# Side-chain replacements at an antibody interface with a halobacterial DUF192 protein

The target was a DUF192 domain-containing protein from Halobacteria: MQLVHENRPIASTVEFADSFFEQSRGLMFRRSVPDDYALVFRFDEAERRSLHMLFVPFPIDALWIVDGEVTKHARLSGWTGLGWGTADTIVELPAGAADGVEEGDSVELVE

The starting binder was an antibody Fv: VH: QITLKESGPTLVKPTQTLTLTCTVSGFSLTRSFVHWIRQPPGKALEWLGVILNDGVKLYNAAFMSRLTITKDNSKNQVVLTMNNMDPVDTATYYCARNYDDSMALAYWGQGTLVTVSS VL: DIQMTQSPSSLSASVGDRVTITCKASQDIYNELAWYQQKPGKAPKLLIYDATNRATGVPDRFSGSGYGTDFTFTISSLQPEDIATYFCQQHYGVPFTFGQGTKLEIK

Backbone model:
Amino acid sequence: MQLVHENRPIASTVEFADSFFEQSRGLMFRRSVPDDYALVFRFDEAERRSLHMLFVPFPIDALWIVDGEVTKHARLSGWTGLGWGTADTIVELPAGAADGVEEGDSVELVE
Amino acid sequence: QITLKESGPTLVKPTQTLTLTCTVSGFSLTRSFVHWIRQPPGKALEWLGVILNDGVKLYNAAFMSRLTITKDNSKNQVVLTMNNMDPVDTATYYCARNYDDSMALAYWGQGTLVTVSS
Amino acid sequence: DIQMTQSPSSLSASVGDRVTITCKASQDIYNELAWYQQKPGKAPKLLIYDATNRATGVPDRFSGSGYGTDFTFTISSLQPEDIATYFCQQHYGVPFTFGQGTKLEIK
């Protein structure tokens, strides 16, 4: 399973936060993630969705996605980052992993 | 139309607790963040804290020990409580809302001057 | 906390002049930088967000540039109504800290 932007993998270790508890926890209390990591949150419908970095000690790249297209790309500071965007899918990656991804771009999961 | 308005006392004695209410209109507190900021006379703005759409609160560490932000979604009210006021806390207090897809503070209340003196 | 160092502290210019104000962050803040205008007795008004984007209804003469730690705010042709104090603010990490301001006066 890979996360792909314009036919280029941006993550090869993909984890899903599918349950309520997994979504509430997110990356909290992790010391680090692999360089090729993505945490993917999937929702039934597009809504404005917040991200906060409480208890996340490292910076991340966050993508808010609607129908496979990026609506917001943000770098969130470890511990102190706060973000907000419209999404039916949110992707959290290590800081720098989404540097080439622009708002309006397509991002997809590939087996 | 999005509006925010601060209300509460304009004069507070040292050691007393300040309570300010931000009343909002034109948006839902369940789908927005509301920030509190203050400005001492002639000085820079100081960000105090924010309450998120889901009720999570983030505070400026410098004020965390005496600051509480709460809200009532059904009343469209966000409340700032600051304990143990001191003359250095004299400032204009603002509530504000960020843009939908940015943390920049797009909408501000008119502000209320709170004077702390004997 | 991320410190925002703004310069100059005050500036005097003539109508029609190009005005430039700078802001430096103590650490990388990406593009998470806003500029505000504040007139006496009024709340701040957002002019620029995400370093380069004009807020709704803001005239074309106002612009912003920069990325990382060094940011610039420009008024291309100063108008009489632009007398105000201007502030930068980082919105990358809480607390969202502000610059000390630049007081702009017209000669």

The site comprised target strand residues, including R48, S50, H52, K72, R75, L82 and W84, and loop residues such as L54, S77 and T80. Initially, the heavy chain covered R48, S50, H52, L54 and W84, the light chain met R75, S77 and T80, and both reached K72 and L82.

Binder residues are marked heavy or light and numbered sequentially along each chain; unmarked residues belong to the target. Each mutant was compared with the baseline, the best design up to that point. All structures and outcomes were computational predictions, untested by experiment.

## 1. Light Y92H

Light Y92H, in CDR-L3, increased predicted affinity. The tyrosine had rested against target R75 and S77, whereas the histidine hydrogen-bonded to S77. A compact polar ring may have suited this loop better, although the salt bridge from light D50 to K72 was lost. The mutant became the baseline.

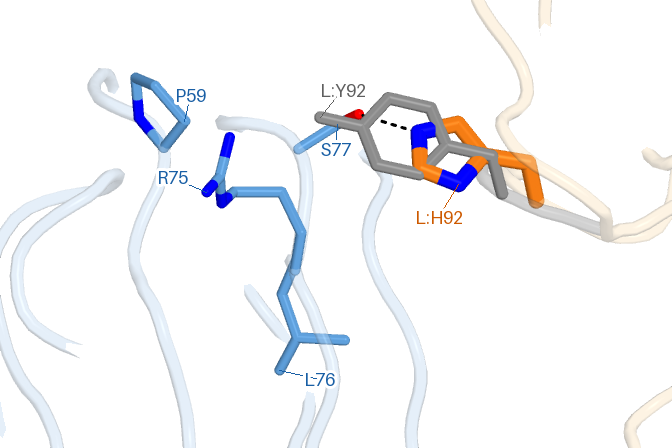
Light Y92H, with the old side chain in gray, the new one in orange and target P59, R75, L76 and S77 in blue. Here and below, any dashes link polar atoms that lie close in one sampled model; the text follows the consensus of the predictions, so the two can differ.

## 2. Heavy D101E

Predicted affinity was essentially unchanged by heavy D101E in CDR-H3. The longer acid kept the backbone hydrogen bond to target K72 and added a salt bridge with R48. Desolvating and ordering a flexible side chain can offset such a gain. The replacement was not kept.

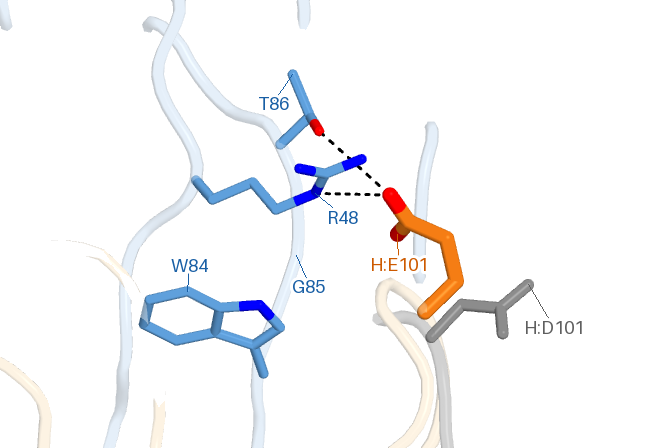
Heavy D101E beside target R48, W84, G85 and T86.

## 3. Heavy L52W

Heavy L52W, in CDR-H2, was far inferior by the score and was discarded. The leucine had lain against target L82, but the mutant could not be placed reliably, leaving its contacts unknown. The indole was plausibly too large for the space.

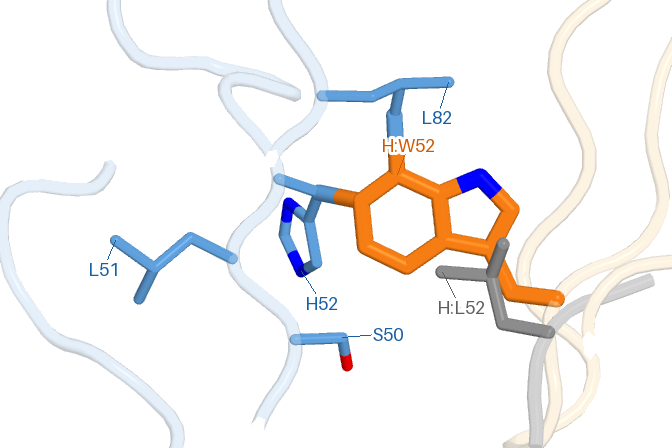
Heavy L52W with target S50, L51, H52 and L82.

## 4. Heavy V50F

With heavy V50F, also in CDR-H2, predicted affinity decreased sharply. The valine had only grazed target L82, and phenylalanine gave no dependable binding geometry. An aromatic ring may have crowded the neighbouring binder residues that met L82. The baseline stood.

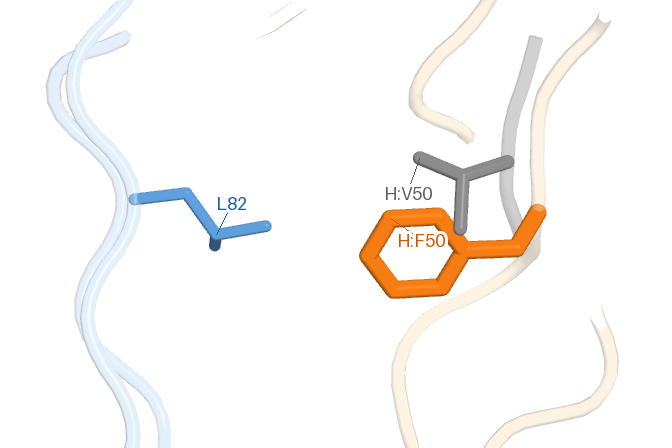
Heavy V50F near target L82.

## 5. Heavy V50T and heavy L58T

The mutant combining heavy V50T and heavy L58T scored far below the baseline and was rejected. Both original side chains had touched target L82, the valine only marginally, and the new complex was too uncertain to interpret. Two hydroxyl groups probably suited this hydrophobic patch poorly, though their effects were not separated.

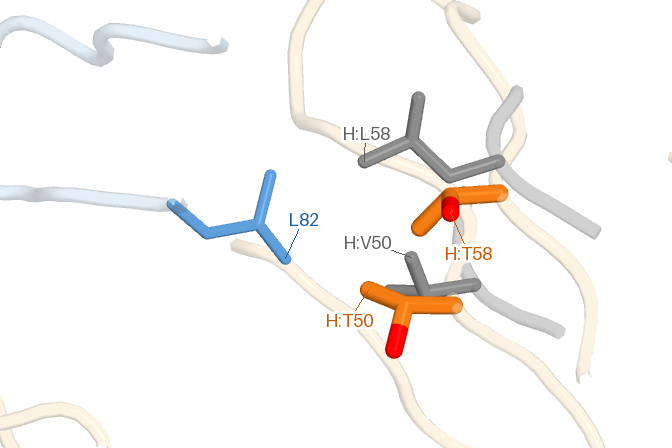
Heavy V50T and heavy L58T around target L82.

## 6. Heavy N53E and light V94T

Together, heavy N53E and light V94T raised predicted affinity, and both were carried forward. In CDR-H2, glutamate preserved the asparagine's hydrogen bond to target S50 and its contact with W84. In CDR-L3, threonine kept the main-chain pairing with T80 and exchanged the valine's packing for another hydrogen bond to that residue's backbone. This bond was the visible gain, but neither replacement could be credited alone.

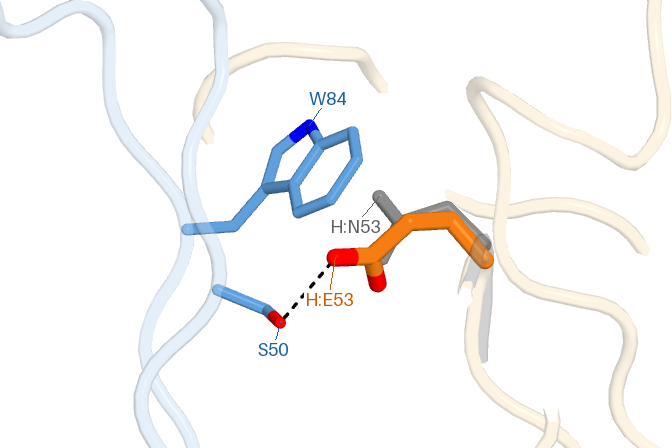
Heavy N53E beside target S50 and W84.

## 7. Heavy D100W and light G93N

Heavy D100W with light G93N was inferior by the score and was dropped. The CDR-H3 aspartate had formed a salt bridge with target R48 and backbone hydrogen bonds to R48 and W84; tryptophan merely leaned on R48. The asparagine gained a hydrogen bond to S77 and closer contact with T80, while light Y30 lost its bond to R75. The loss of charge pairing may have outweighed the gains in CDR-L3.

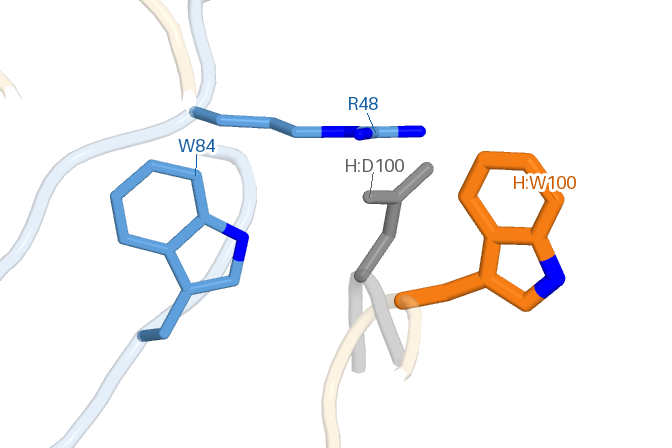
Heavy D100W with target R48 and W84.

## 8. Light T94I

Light T94I left predicted affinity about level, so threonine stayed. Isoleucine retained the main-chain pairing with target T80 and substituted packing for the additional hydrogen bond. Contacts from heavy V56 to H52 and light Y30 to R75 also lapsed. The hydroxyl thus appeared dispensable.

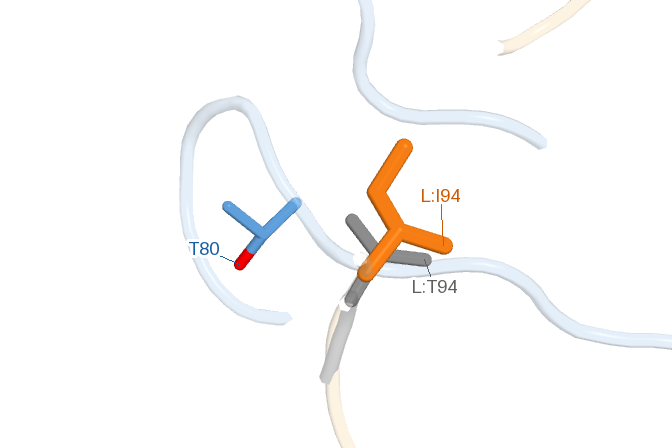
Light T94I next to target T80.

## 9. Heavy E53Q

Heavy E53Q scored about the same as the baseline and was not adopted. Like glutamate, glutamine hydrogen-bonded to target S50 and lay against W84, although heavy L52 lost contact with H52. A polar group of this length apparently served with or without a charge.

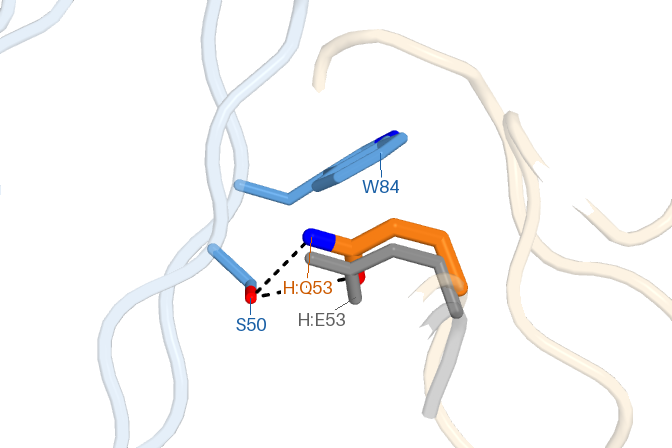
Heavy E53Q with target S50 and W84.

## 10. Heavy L58N and light T94I

Predicted affinity decreased when heavy L58N accompanied light T94I, and neither was kept. The leucine had spanned target L54 and L82, but asparagine reached only L54, and heavy M103 lost contact with W84. Isoleucine again traded a hydrogen bond for packing at T80. Because light T94I had been neutral alone, reduced hydrophobic cover at heavy position 58 was the likelier cause.

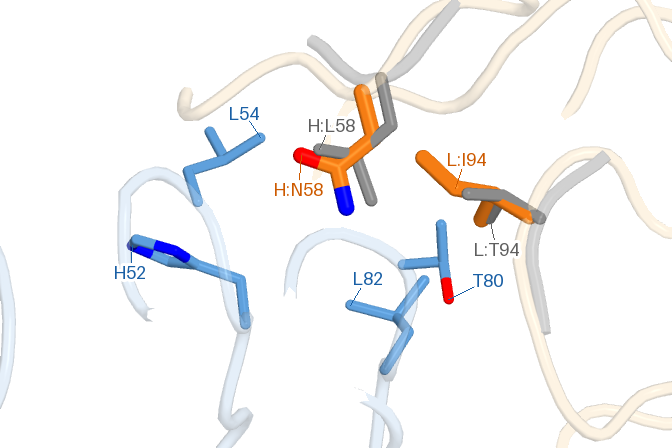
Heavy L58N and light T94I among target H52, L54, T80 and L82.

## 11. Heavy L52V and heavy V56K

The CDR-H2 pair heavy L52V and heavy V56K proved inferior by the score, leaving the baseline in place. The shortened heavy residue 52 kept target L82 but lost H52, while lysine still met H52 as its predecessor had. Heavy L58 also parted from L82. Thinner packing was a plausible explanation, though the added charge could have contributed.

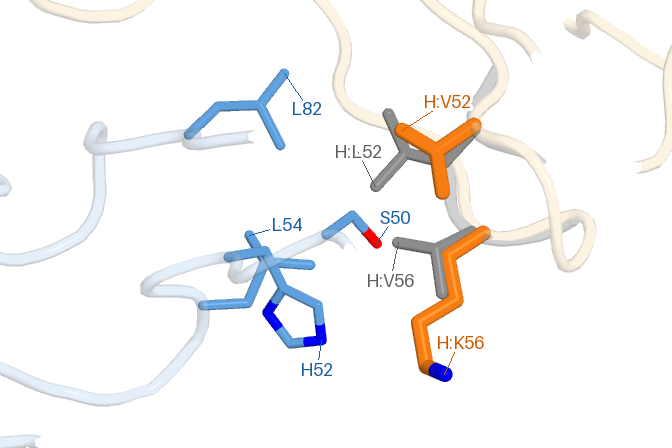
Heavy L52V and heavy V56K with target S50, H52, L54 and L82.

## 12. Heavy F33N

Heavy F33N, in CDR-H1, was superior by the score and entered the baseline. Phenylalanine had contacted target S50, L82 and W84, whereas asparagine touched only W84. However, heavy L52 and heavy E53 now closed against S50, and the glutamate gained a hydrogen bond to its backbone. Removing the ring may have let CDR-H2 settle closer, at the cost of the bond from light Y30 to R75.

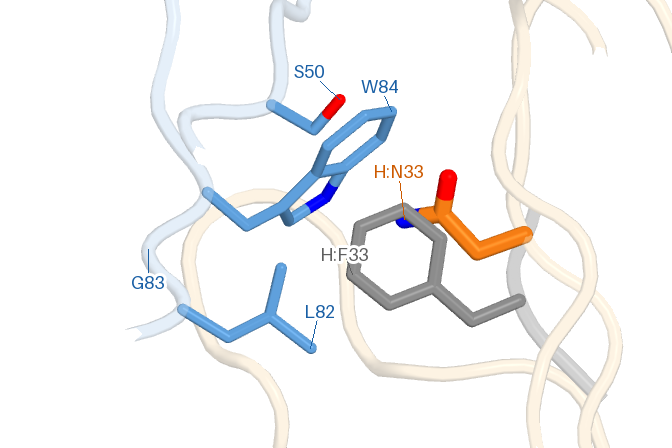
Heavy F33N beside target S50, L82, G83 and W84.

## 13. Heavy D101E

On this newer baseline, heavy D101E made no appreciable difference to predicted affinity. Both acids made a backbone hydrogen bond to target K72 and a hydrogen bond to T86, but only aspartate also bonded to the T86 backbone. That extra bond seemed to matter little. Aspartate was retained.

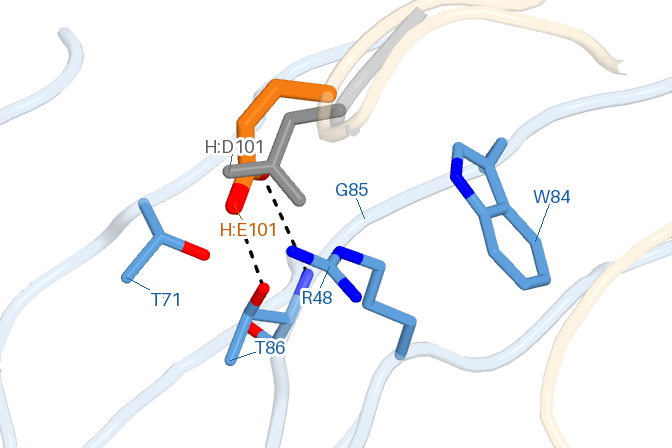
Heavy D101E with target R48, T71, W84, G85 and T86.

## 14. Heavy N33D

Heavy N33D caused a large decrease in predicted affinity and was rejected. Aspartate still touched target W84, but heavy L52 and heavy E53 no longer packed against S50, and heavy Y99 lost its backbone hydrogen bond to W84. Heavy M103 gained contact with G83, while heavy R97 came near the similarly charged R48. Since the shape hardly changed, the likely cause was a negative charge poorly accommodated beside the target's indole.

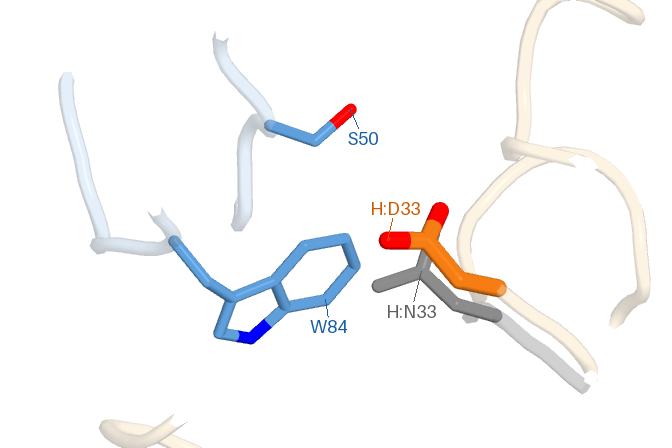
Heavy N33D near target S50 and W84.

## 15. Heavy S32N and light G93A

Combining heavy S32N with light G93A gave a score comparable to the baseline's, and neither was adopted. The original residues had only brushed target W84 and T80, respectively. Asparagine now hydrogen-bonded to R48 and alanine rested on T80, while heavy E53 lost contact with W84. These peripheral additions brought no evident net benefit.

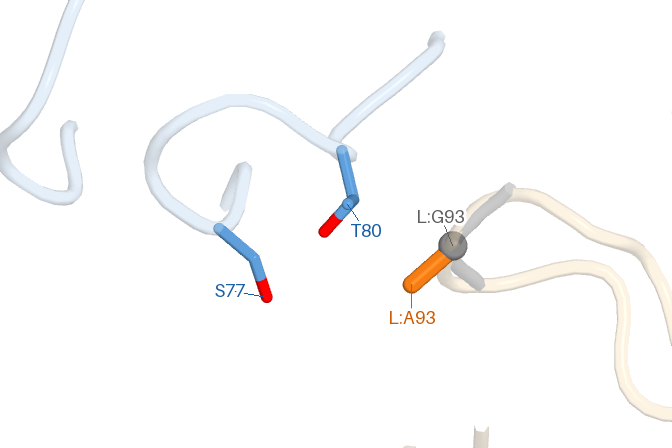
Light G93A beside target S77 and T80.

## 16. Heavy N33S and heavy S102G

Heavy N33S with heavy S102G lowered predicted affinity and was set aside. The new serine scarcely reached target W84, against which asparagine had packed, and glycine gave up a marginal contact with K72. Heavy E53 lost its packing against S50, and heavy D101 its bond to the T86 backbone. Either too short a side chain in CDR-H1 or a more flexible CDR-H3 could have been responsible.

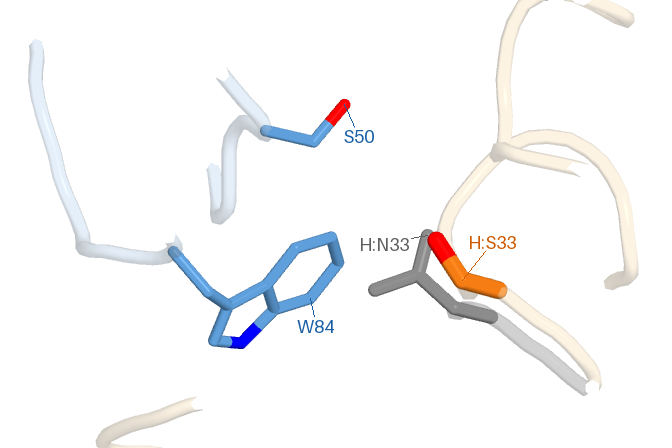
Heavy N33S with target S50 and W84.

## 17. Light G93A and light T94V

Light G93A and light T94V together left predicted affinity much as it was, and the baseline held. Alanine, like glycine, made only glancing contact with target T80. Valine lost the threonine's extra hydrogen bond but kept the main-chain pairing with T80 and contact with L82. This tolerance hinted that the gain in mutant 6 owed more to heavy N53E, which was never tested alone.

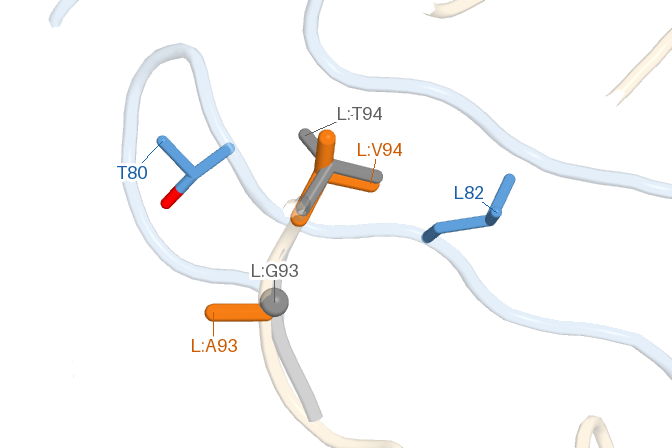
Light G93A and light T94V near target T80 and L82.

## 18. Heavy Y99H

Heavy Y99H, in CDR-H3, increased predicted affinity and was kept. Histidine made the same backbone hydrogen bond to target W84 as tyrosine had. Elsewhere, heavy E53 lost contact with W84 and heavy D101 lost both bonds to T86. The contacts did not explain the improvement.

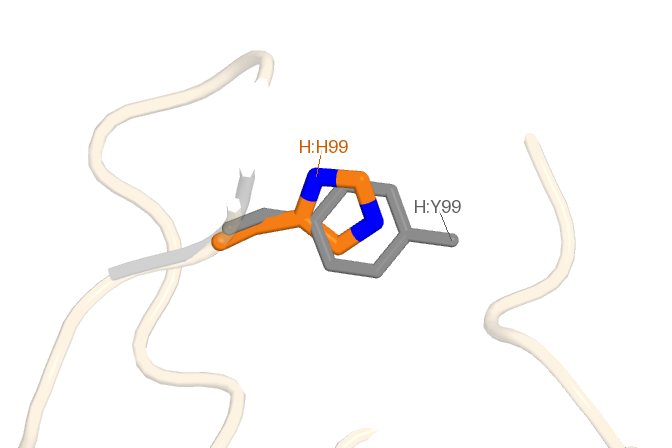
Heavy Y99H, with no target residue close enough to be drawn.

## The resulting design and the preferences of the site

The best design carried heavy F33N, heavy N53E, heavy Y99H, light Y92H and light V94T: VH: QITLKESGPTLVKPTQTLTLTCTVSGFSLTRSNVHWIRQPPGKALEWLGVILEDGVKLYNAAFMSRLTITKDNSKNQVVLTMNNMDPVDTATYYCARNHDDSMALAYWGQGTLVTVSS VL: DIQMTQSPSSLSASVGDRVTITCKASQDIYNELAWYQQKPGKAPKLLIYDATNRATGVPDRFSGSGYGTDFTFTISSLQPEDIATYFCQQHHGTPFTFGQGTKLEIK

It was far superior to the start by the score, and its interface was modelled with confidence.

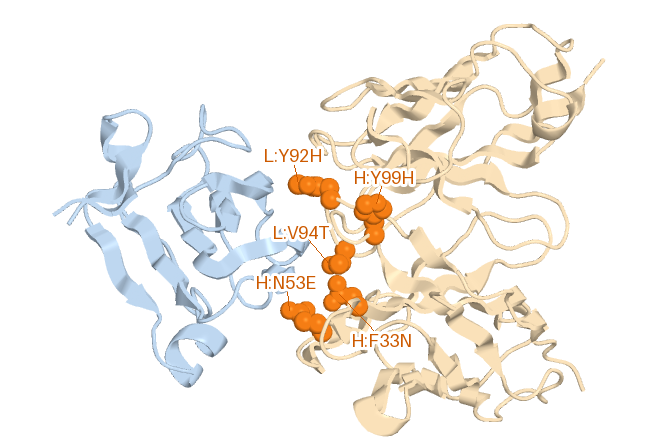
The final complex, with the target in pale blue, the binder in pale orange and side chains that differ from the start as orange spheres.

The predictions favored moderately sized hydrophobic side chains over target H52, L54 and L82, notably leucines at heavy 52 and 58, with valine at heavy 50. Heavy M103 and light F96 completed the cover of L82 but were never varied. Near S50 and W84, they favored neutral asparagine at heavy 33 and a long hydrogen-bonding residue, glutamate or glutamine, at heavy 53.

Around this core, the preferred residues were histidine at light 92 facing S77, aspartate at heavy 100 facing R48 (on the evidence of one double mutant), and histidine at heavy 99, for no evident structural reason. Light 94 paired with T80 through its backbone and accepted threonine, valine or isoleucine, while heavy 101 accepted either acid.

The predictions weighed most clearly against aromatic bulk at heavy 50 or 52 and a negative charge at heavy 33. Double mutants further suggested avoiding shorter or more polar side chains in the hydrophobic patch over target L82.